# Designing a minibinder for a Bacillota HMA domain

The target is an HMA domain-containing protein from Bacillota.

Target sequence: MGCCSSKREGHTAAAGAGDGVVTTQVRAAGMSCQHCVMAIKKSVGNLPGVKDVNVDLATGLVTVAHSATGPDREAIRGAIREAGYEPED

Starting minibinder: SRFRARRLFRRIRRLLERYRRRSPRVRRRYNELVALYRRVMRISSRELLRAIGDFAQDLLDYLEANPDMSDEEAERALADFLRRVRNKIRRAQ

Predicted complex (target, then binder):
Amino acid sequence: MGCCSSKREGHTAAAGAGDGVVTTQVRAAGMSCQHCVMAIKKSVGNLPGVKDVNVDLATGLVTVAHSATGPDREAIRGAIREAGYEPED
Amino acid sequence: SRFRARRLFRRIRRLLERYRRRSPRVRRRYNELVALYRRVMRISSRELLRAIGDFAQDLLDYLEANPDMSDEEAERALADFLRRVRNKIRRAQ
């Protein structure tokens, strides 16, 4: 009965994974090629609870779909730094 | 370790040779790579050397997976690698 009554948030991913998917966005500086997309996806994707990582080269925006018990914003920022990039926000 | 990083930088330089010969833009980045390598060989932190080695391995894998990339793409990949290493060194002081 308690279905997802779809509360439209700005860029909410549809719930499909079963345990409530949360989207977190972090901007990273200095992204200029597909090599950096791959590096960030690898580093952030290794965090427990991450379901998907999208990187927009044009904006530097890293969009992370994760479980509610998954990484917080600081953990995501830390993974970006570990990949050798600088989180901006 | 330092030896792993040295080996990986040497392999990267060999793969970049043809780009360096035909592209002034890649040649400029290659010169930056040589200078950065000298700094890396003076690093005493095992942790920092390991991280740099991991970045070098990533670049090597990318170059090997894309043998037909353009000079522009090679220049960008190399520039990105240099930035990653410089950032890592800066954060470690």

Nothing here was measured in a lab: the structures and the effect of every mutation are computed predictions.

## 1. D58F

D58F is predicted to diminish binding. In the starting design, our first template, D58 on the binder's third helix forms a salt bridge with target K42. Phenylalanine is bulky and uncharged, so losing this pairing is a plausible cause. The model cannot place the mutant with confidence, however, and we keep the template.

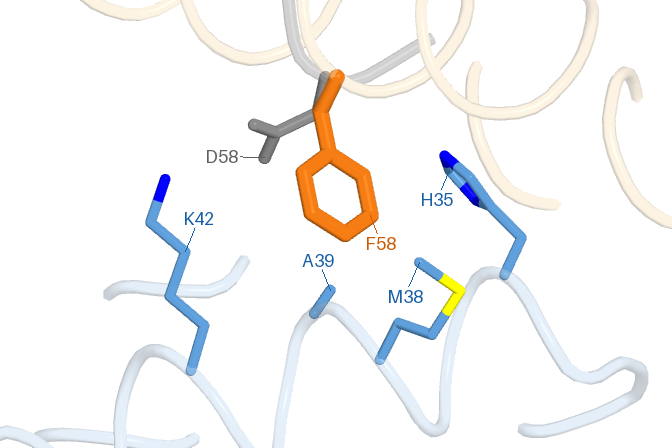
D58F near target H35, M38, A39 and K42, with the old side chain in gray, the new one in orange and the target's residues in blue. Dashes in these pictures mark polar contacts in a single prediction; the text follows the consensus of the predictions, so the two can differ.

## 2. A79Q

A79Q leaves predicted binding about the same. Binder position 79 lies on helix 4 and has no steady contact with the target as either alanine or glutamine. The longer, polar side chain apparently finds no partner, and alanine stays.

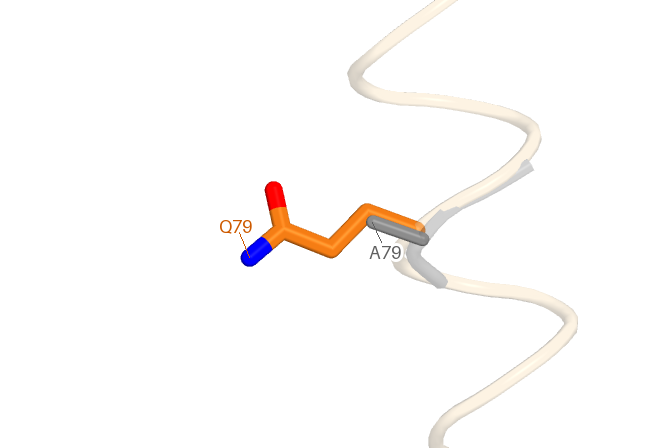
A79Q, with no target residue near enough to be drawn.

## 3. F55L

The F55L mutant is far less likely to bind, by the model. The template's F55, on helix 3, rests against target A83 and G84, where a helix gives way to a loop. Such small residues leave a surface that a flat ring can cover well. Leucine is also hydrophobic but may cover it poorly. The mutant's position on the target is uncertain, and F55 is retained.

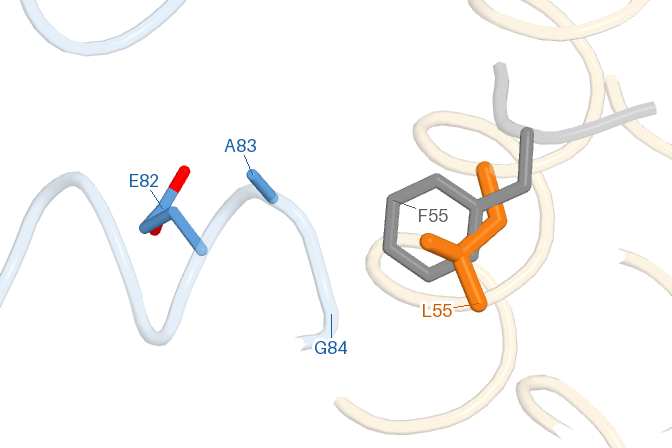
F55L beside target E82, A83 and G84.

## 4. R84L

R84L is predicted to diminish binding. Binder R84, on helix 4, donates a hydrogen bond to the backbone of target A83 and lies against target G84 and Y85. Leucine offers nonpolar surface but has neither arginine's reach nor its donor groups, which probably matters here. No reliable arrangement of the complex emerges, and the mutation is dropped.

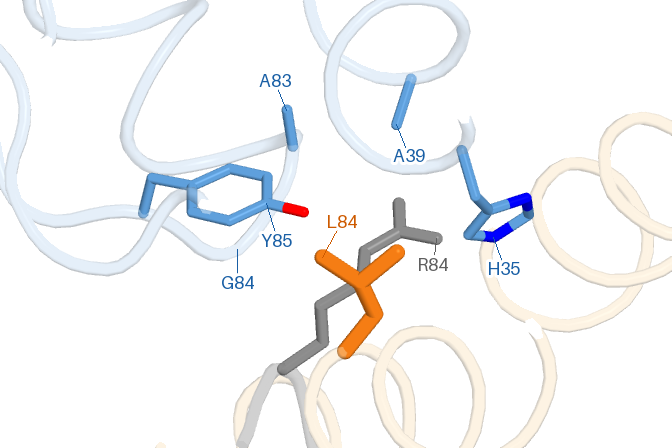
R84L among target H35, A39, A83, G84 and Y85.

## 5. R84W

With R84W, the design is less likely to bind, by the model. Tryptophan has a broad face and an NH donor, but its rigid ring may be unable to reach the target's A83 backbone while fitting against G84 and Y85, as arginine does. This is an inference, since the mutant docks only uncertainly. The template stands.

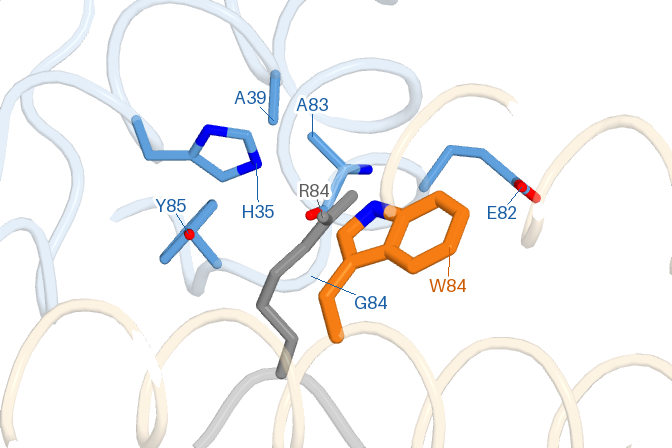
R84W with target A83, G84 and Y85 among the surrounding residues.

## 6. D80E

D80E is predicted to diminish binding. Binder D80, on helix 4, nestles against target C33, C36 and Y85 and hydrogen-bonds to target H35 and Y85. Glutamate keeps the charge but adds a methylene, which may push the carboxylate past its partners in this close-fitting spot. The mutant's own contacts cannot be trusted, and aspartate remains.

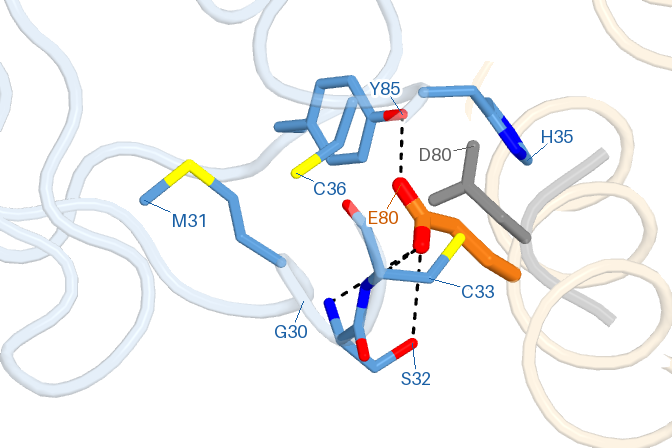
D80E next to target C33, H35, C36 and Y85.

## 7. L59I

L59I makes little difference to predicted binding. The template's L59, on helix 3, only grazes target H35. In the mutant, I59 hydrogen-bonds to that histidine through its own backbone, an interaction that needs no particular side chain. The new bond brings no evident benefit, so leucine is kept.

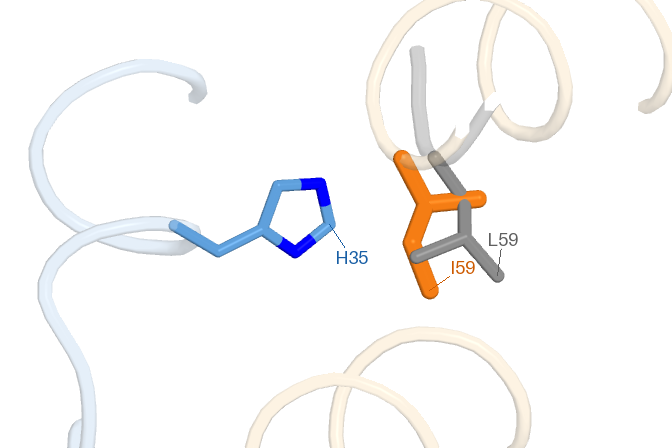
L59I near target H35.

## 8. Y62R

Y62R is predicted to diminish binding sharply. Binder Y62, on helix 3, presses against target H35 and M38. Arginine puts a flexible, charged group where these residues had a largely nonpolar neighbor, and burying that charge is probably costly. The model finds no convincing placement for the mutant, which is set aside.

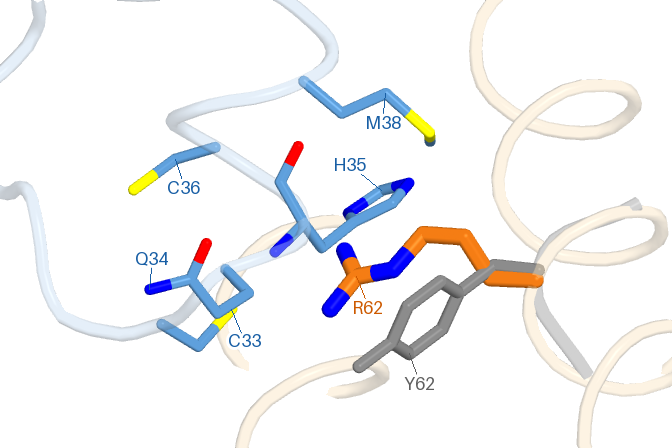
Y62R, with the mutant overlaid on the template's pose, near target C33, Q34, H35, C36 and M38.

## 9. F55I

The F55I mutant is less likely to bind, by the model. Like leucine, isoleucine replaces the ring over target A83 and G84 with a smaller, branched side chain, and again the docking is uncertain. Together these mutants suggest that hydrophobicity alone is not enough at binder position 55. Phenylalanine stays.

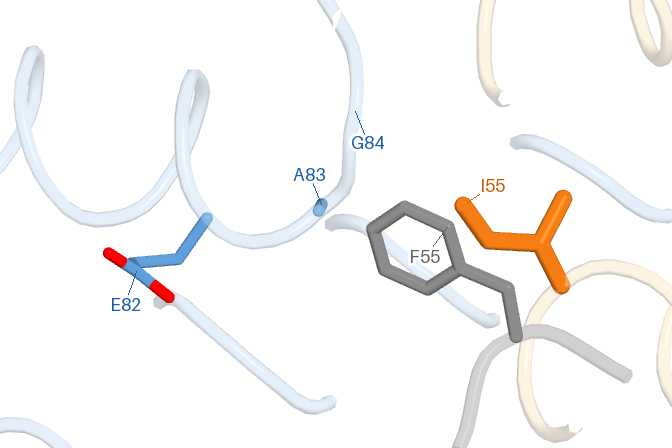
F55I beside target E82, A83 and G84.

## 10. R83Y

R83Y is predicted to boost binding greatly. Binder R83, on helix 4, touches target G30 and hydrogen-bonds to its backbone. Tyrosine gives up that bond but lies against target A29, G30 and Y85, bridging two loops. This broader packing probably explains the gain.

Elsewhere, the backbone of binder D58 gains a hydrogen bond to target H35, while binder R91 loses its bonds to the backbone of target R81 and Y85. The mutant becomes the template.

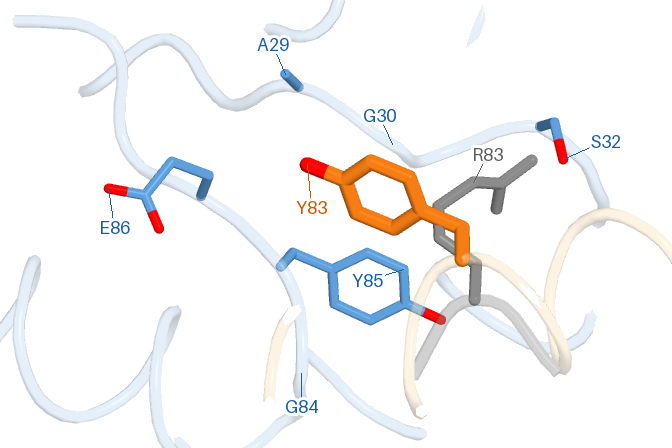
R83Y near target A29, G30, G84 and Y85.

## 11. R91Q

R91Q makes the design more likely to bind, by the model. Binder R91, near the end of helix 4, forms a salt bridge with target E86 but also sits close to the positive charge of target R81. Neutral glutamine still leans on R81 and hydrogen-bonds to E86, so it plausibly removes repulsion while keeping both partners.

Other contacts shift too. Binder Y83, N87 and K88 gain hydrogen bonds to the target's A29 backbone, E86 and R81 backbone, respectively. Binder K88 loses its salt bridge with target E82, and binder R84 its contact with target G84. The template now carries R83Y/R91Q.

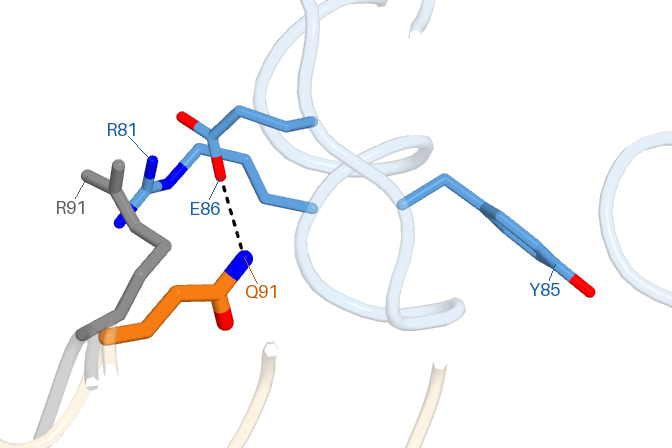
R91Q with target R81, Y85 and E86.

## 12. N66F

Predicted binding is essentially unchanged by N66F. This position is in a binder loop, and neither asparagine nor phenylalanine makes lasting contact with the target. An aromatic ring has little to offer without a surface to cover, and the mutation is not adopted.

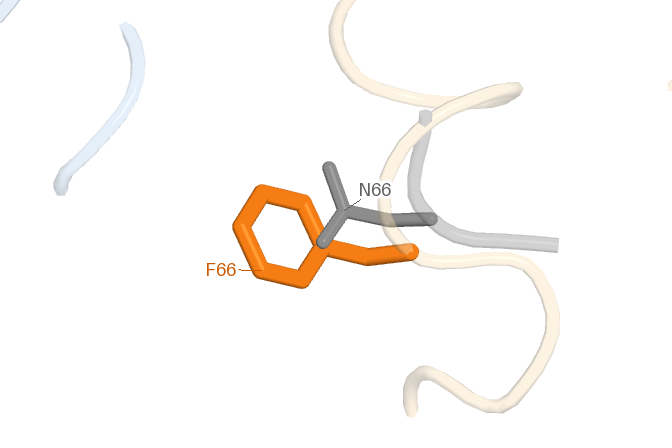
N66F, too far from the target for any of its residues to be drawn.

## 13. R76L

The R76L mutant is about as likely to bind as the template, by the model. On binder helix 4, arginine and leucine both just brush target S32 and C33, which suggests that the side chain contributes little. Binder Y83 loses its hydrogen bond to the target's A29 backbone without apparent cost. R76 remains.

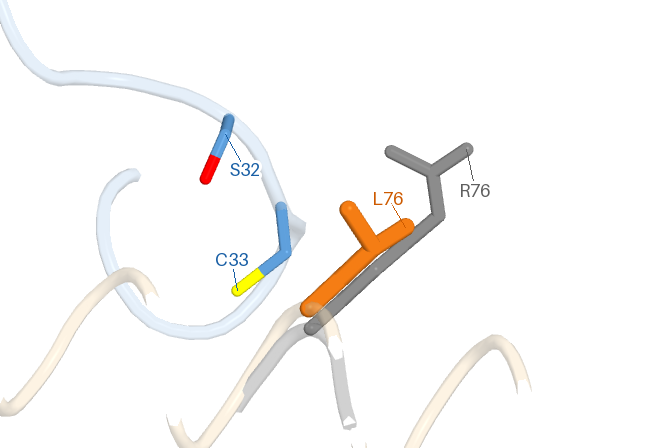
R76L near target S32 and C33.

## 14. F55Y

F55Y has little effect on predicted binding. Tyrosine preserves the packing against target A83 and G84 and adds hydrogen bonds to the backbone of target E82 and G84. Binder D58 and K88 regain salt bridges with target K42 and E82, while binder Y83 and K88 lose their bonds to the target's A29 and R81 backbone.

These exchanges bring no net gain, so F55 stays. Since tyrosine is tolerated and leucine and isoleucine are not, the aromatic ring seems to be what counts.

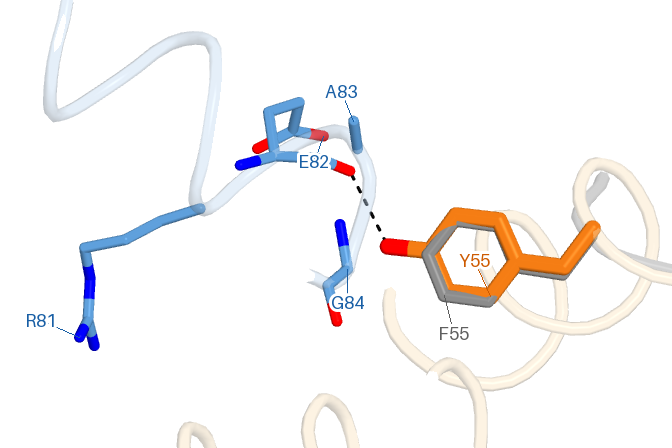
F55Y beside target R81, E82, A83 and G84.

## 15. R76E

R76E leaves the design about as likely to bind, by the model. Glutamate sits more firmly against target C33 than arginine does. Binder D58 pairs with target K42 and binder D80 meets target C36, but binder Y83 loses touch with target A29, and binder N87 loses its bond to target E86. Even a charge reversal seems to matter little here, and the template is unchanged.

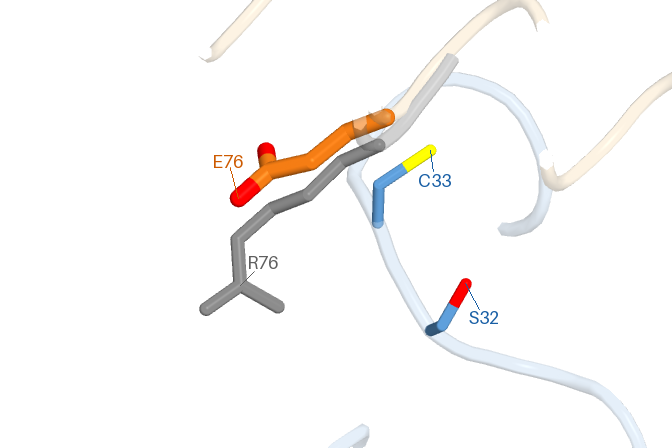
R76E near target S32 and C33.

## 16. R84K

R84K is predicted to diminish binding severely. Lysine keeps the positive charge and lies against target G84 and Y85, but lacks arginine's hydrogen bond to the target's A83 backbone. Hydrogen bonds also vanish from binder D80 to target H35, binder N87 to target E86, and binder K88 to the target's R81 backbone.

Leucine, tryptophan and lysine all fall short, suggesting that arginine's reach and flat guanidinium group help hold the surrounding contacts in place. We keep R84.

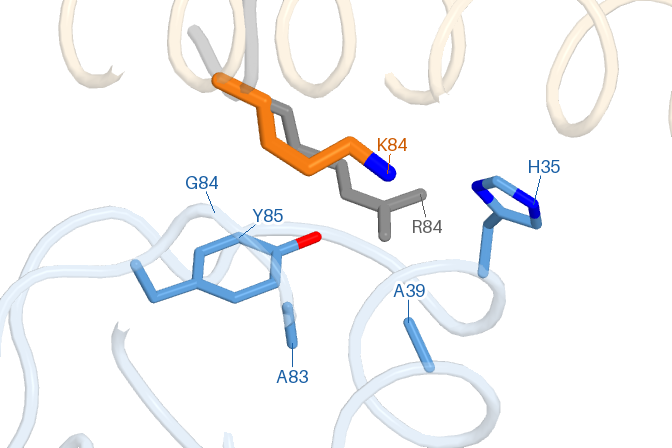
R84K among target H35, A39, A83, G84 and Y85.

## 17. Y62L

Y62L is predicted to boost binding. Leucine stays against target H35 but gives up tyrosine's contact with target M38. Binder D80 trades its hydrogen bond to H35 for one to the target's S32 backbone, and binder R84 again touches target G84.

A compact nonpolar side chain may let the binder settle more favorably, which would also fit arginine's poor result here, though the contacts do not establish the cause. Y62L joins the template.

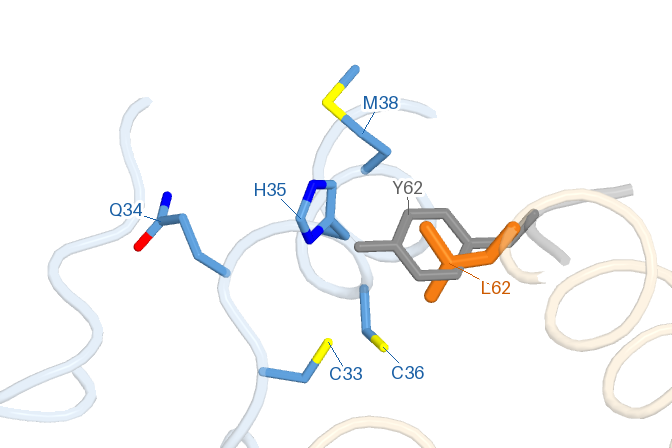
Y62L near target C33, Q34, H35, C36 and M38.

## 18. Y83I

The Y83I mutant is far less likely to bind, by the model. Where tyrosine covers target A29, G30 and Y85, isoleucine only skims target G30 and G84. Binder D80 loses its bond to the target's S32 backbone, and binder N87 its bonds to target E86 and the Y85 backbone. A restored salt bridge between binder K88 and target E82 does not compensate. Isoleucine is probably too short to span the loops, and Y83 is retained.

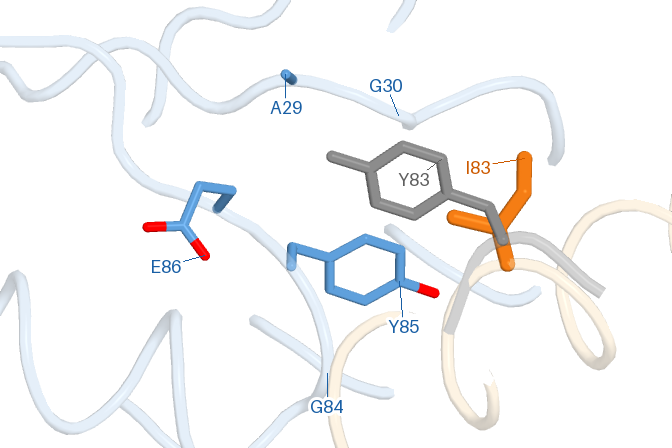
Y83I near target A29, G30, G84, Y85 and E86.

## What this target favors

The best design carries Y62L/R83Y/R91Q. By the model, it is far more likely to bind than the starting design, and its interface is predicted with confidence.

Final sequence: SRFRARRLFRRIRRLLERYRRRSPRVRRRYNELVALYRRVMRISSRELLRAIGDFAQDLLDLLEANPDMSDEEAERALADFLYRVRNKIRQAQ

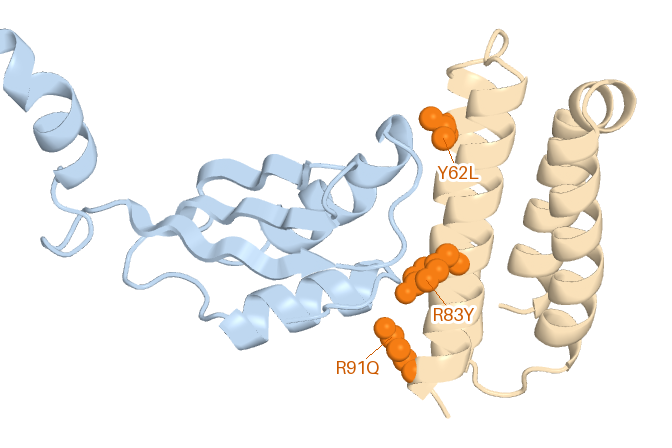
The final complex, with the target in pale blue, the binder in pale orange and the side chains that differ from the start as orange spheres.

Binder helix 4 carries most of the interface. The predictions favor a short aspartate at 80 against target C33, C36 and Y85, a tyrosine at 83 across target A29, G30 and Y85, and an arginine at 84 reaching the target's A83 backbone. At 91 they favor a neutral polar residue that can bond to target E86 without repelling target R81. Binder N87, K88 and R90 add polar contacts along target R81 to E86, although none was mutated.

On helix 3, the predictions favor an aromatic ring at 55 over target A83 and G84, and a compact hydrophobic residue at 62 against target H35. Aspartate is preferred to phenylalanine at 58, even though its salt bridge with target K42 comes and goes. The changes tried at binder positions 59, 66, 76 and 79 make little difference.

The model argues against branched aliphatic residues in place of the rings at 55 and 83, and against positive charge at 62 or 91. It also disfavors the seemingly conservative D80E and R84K: at those positions, length and shape appear to matter even when charge is preserved.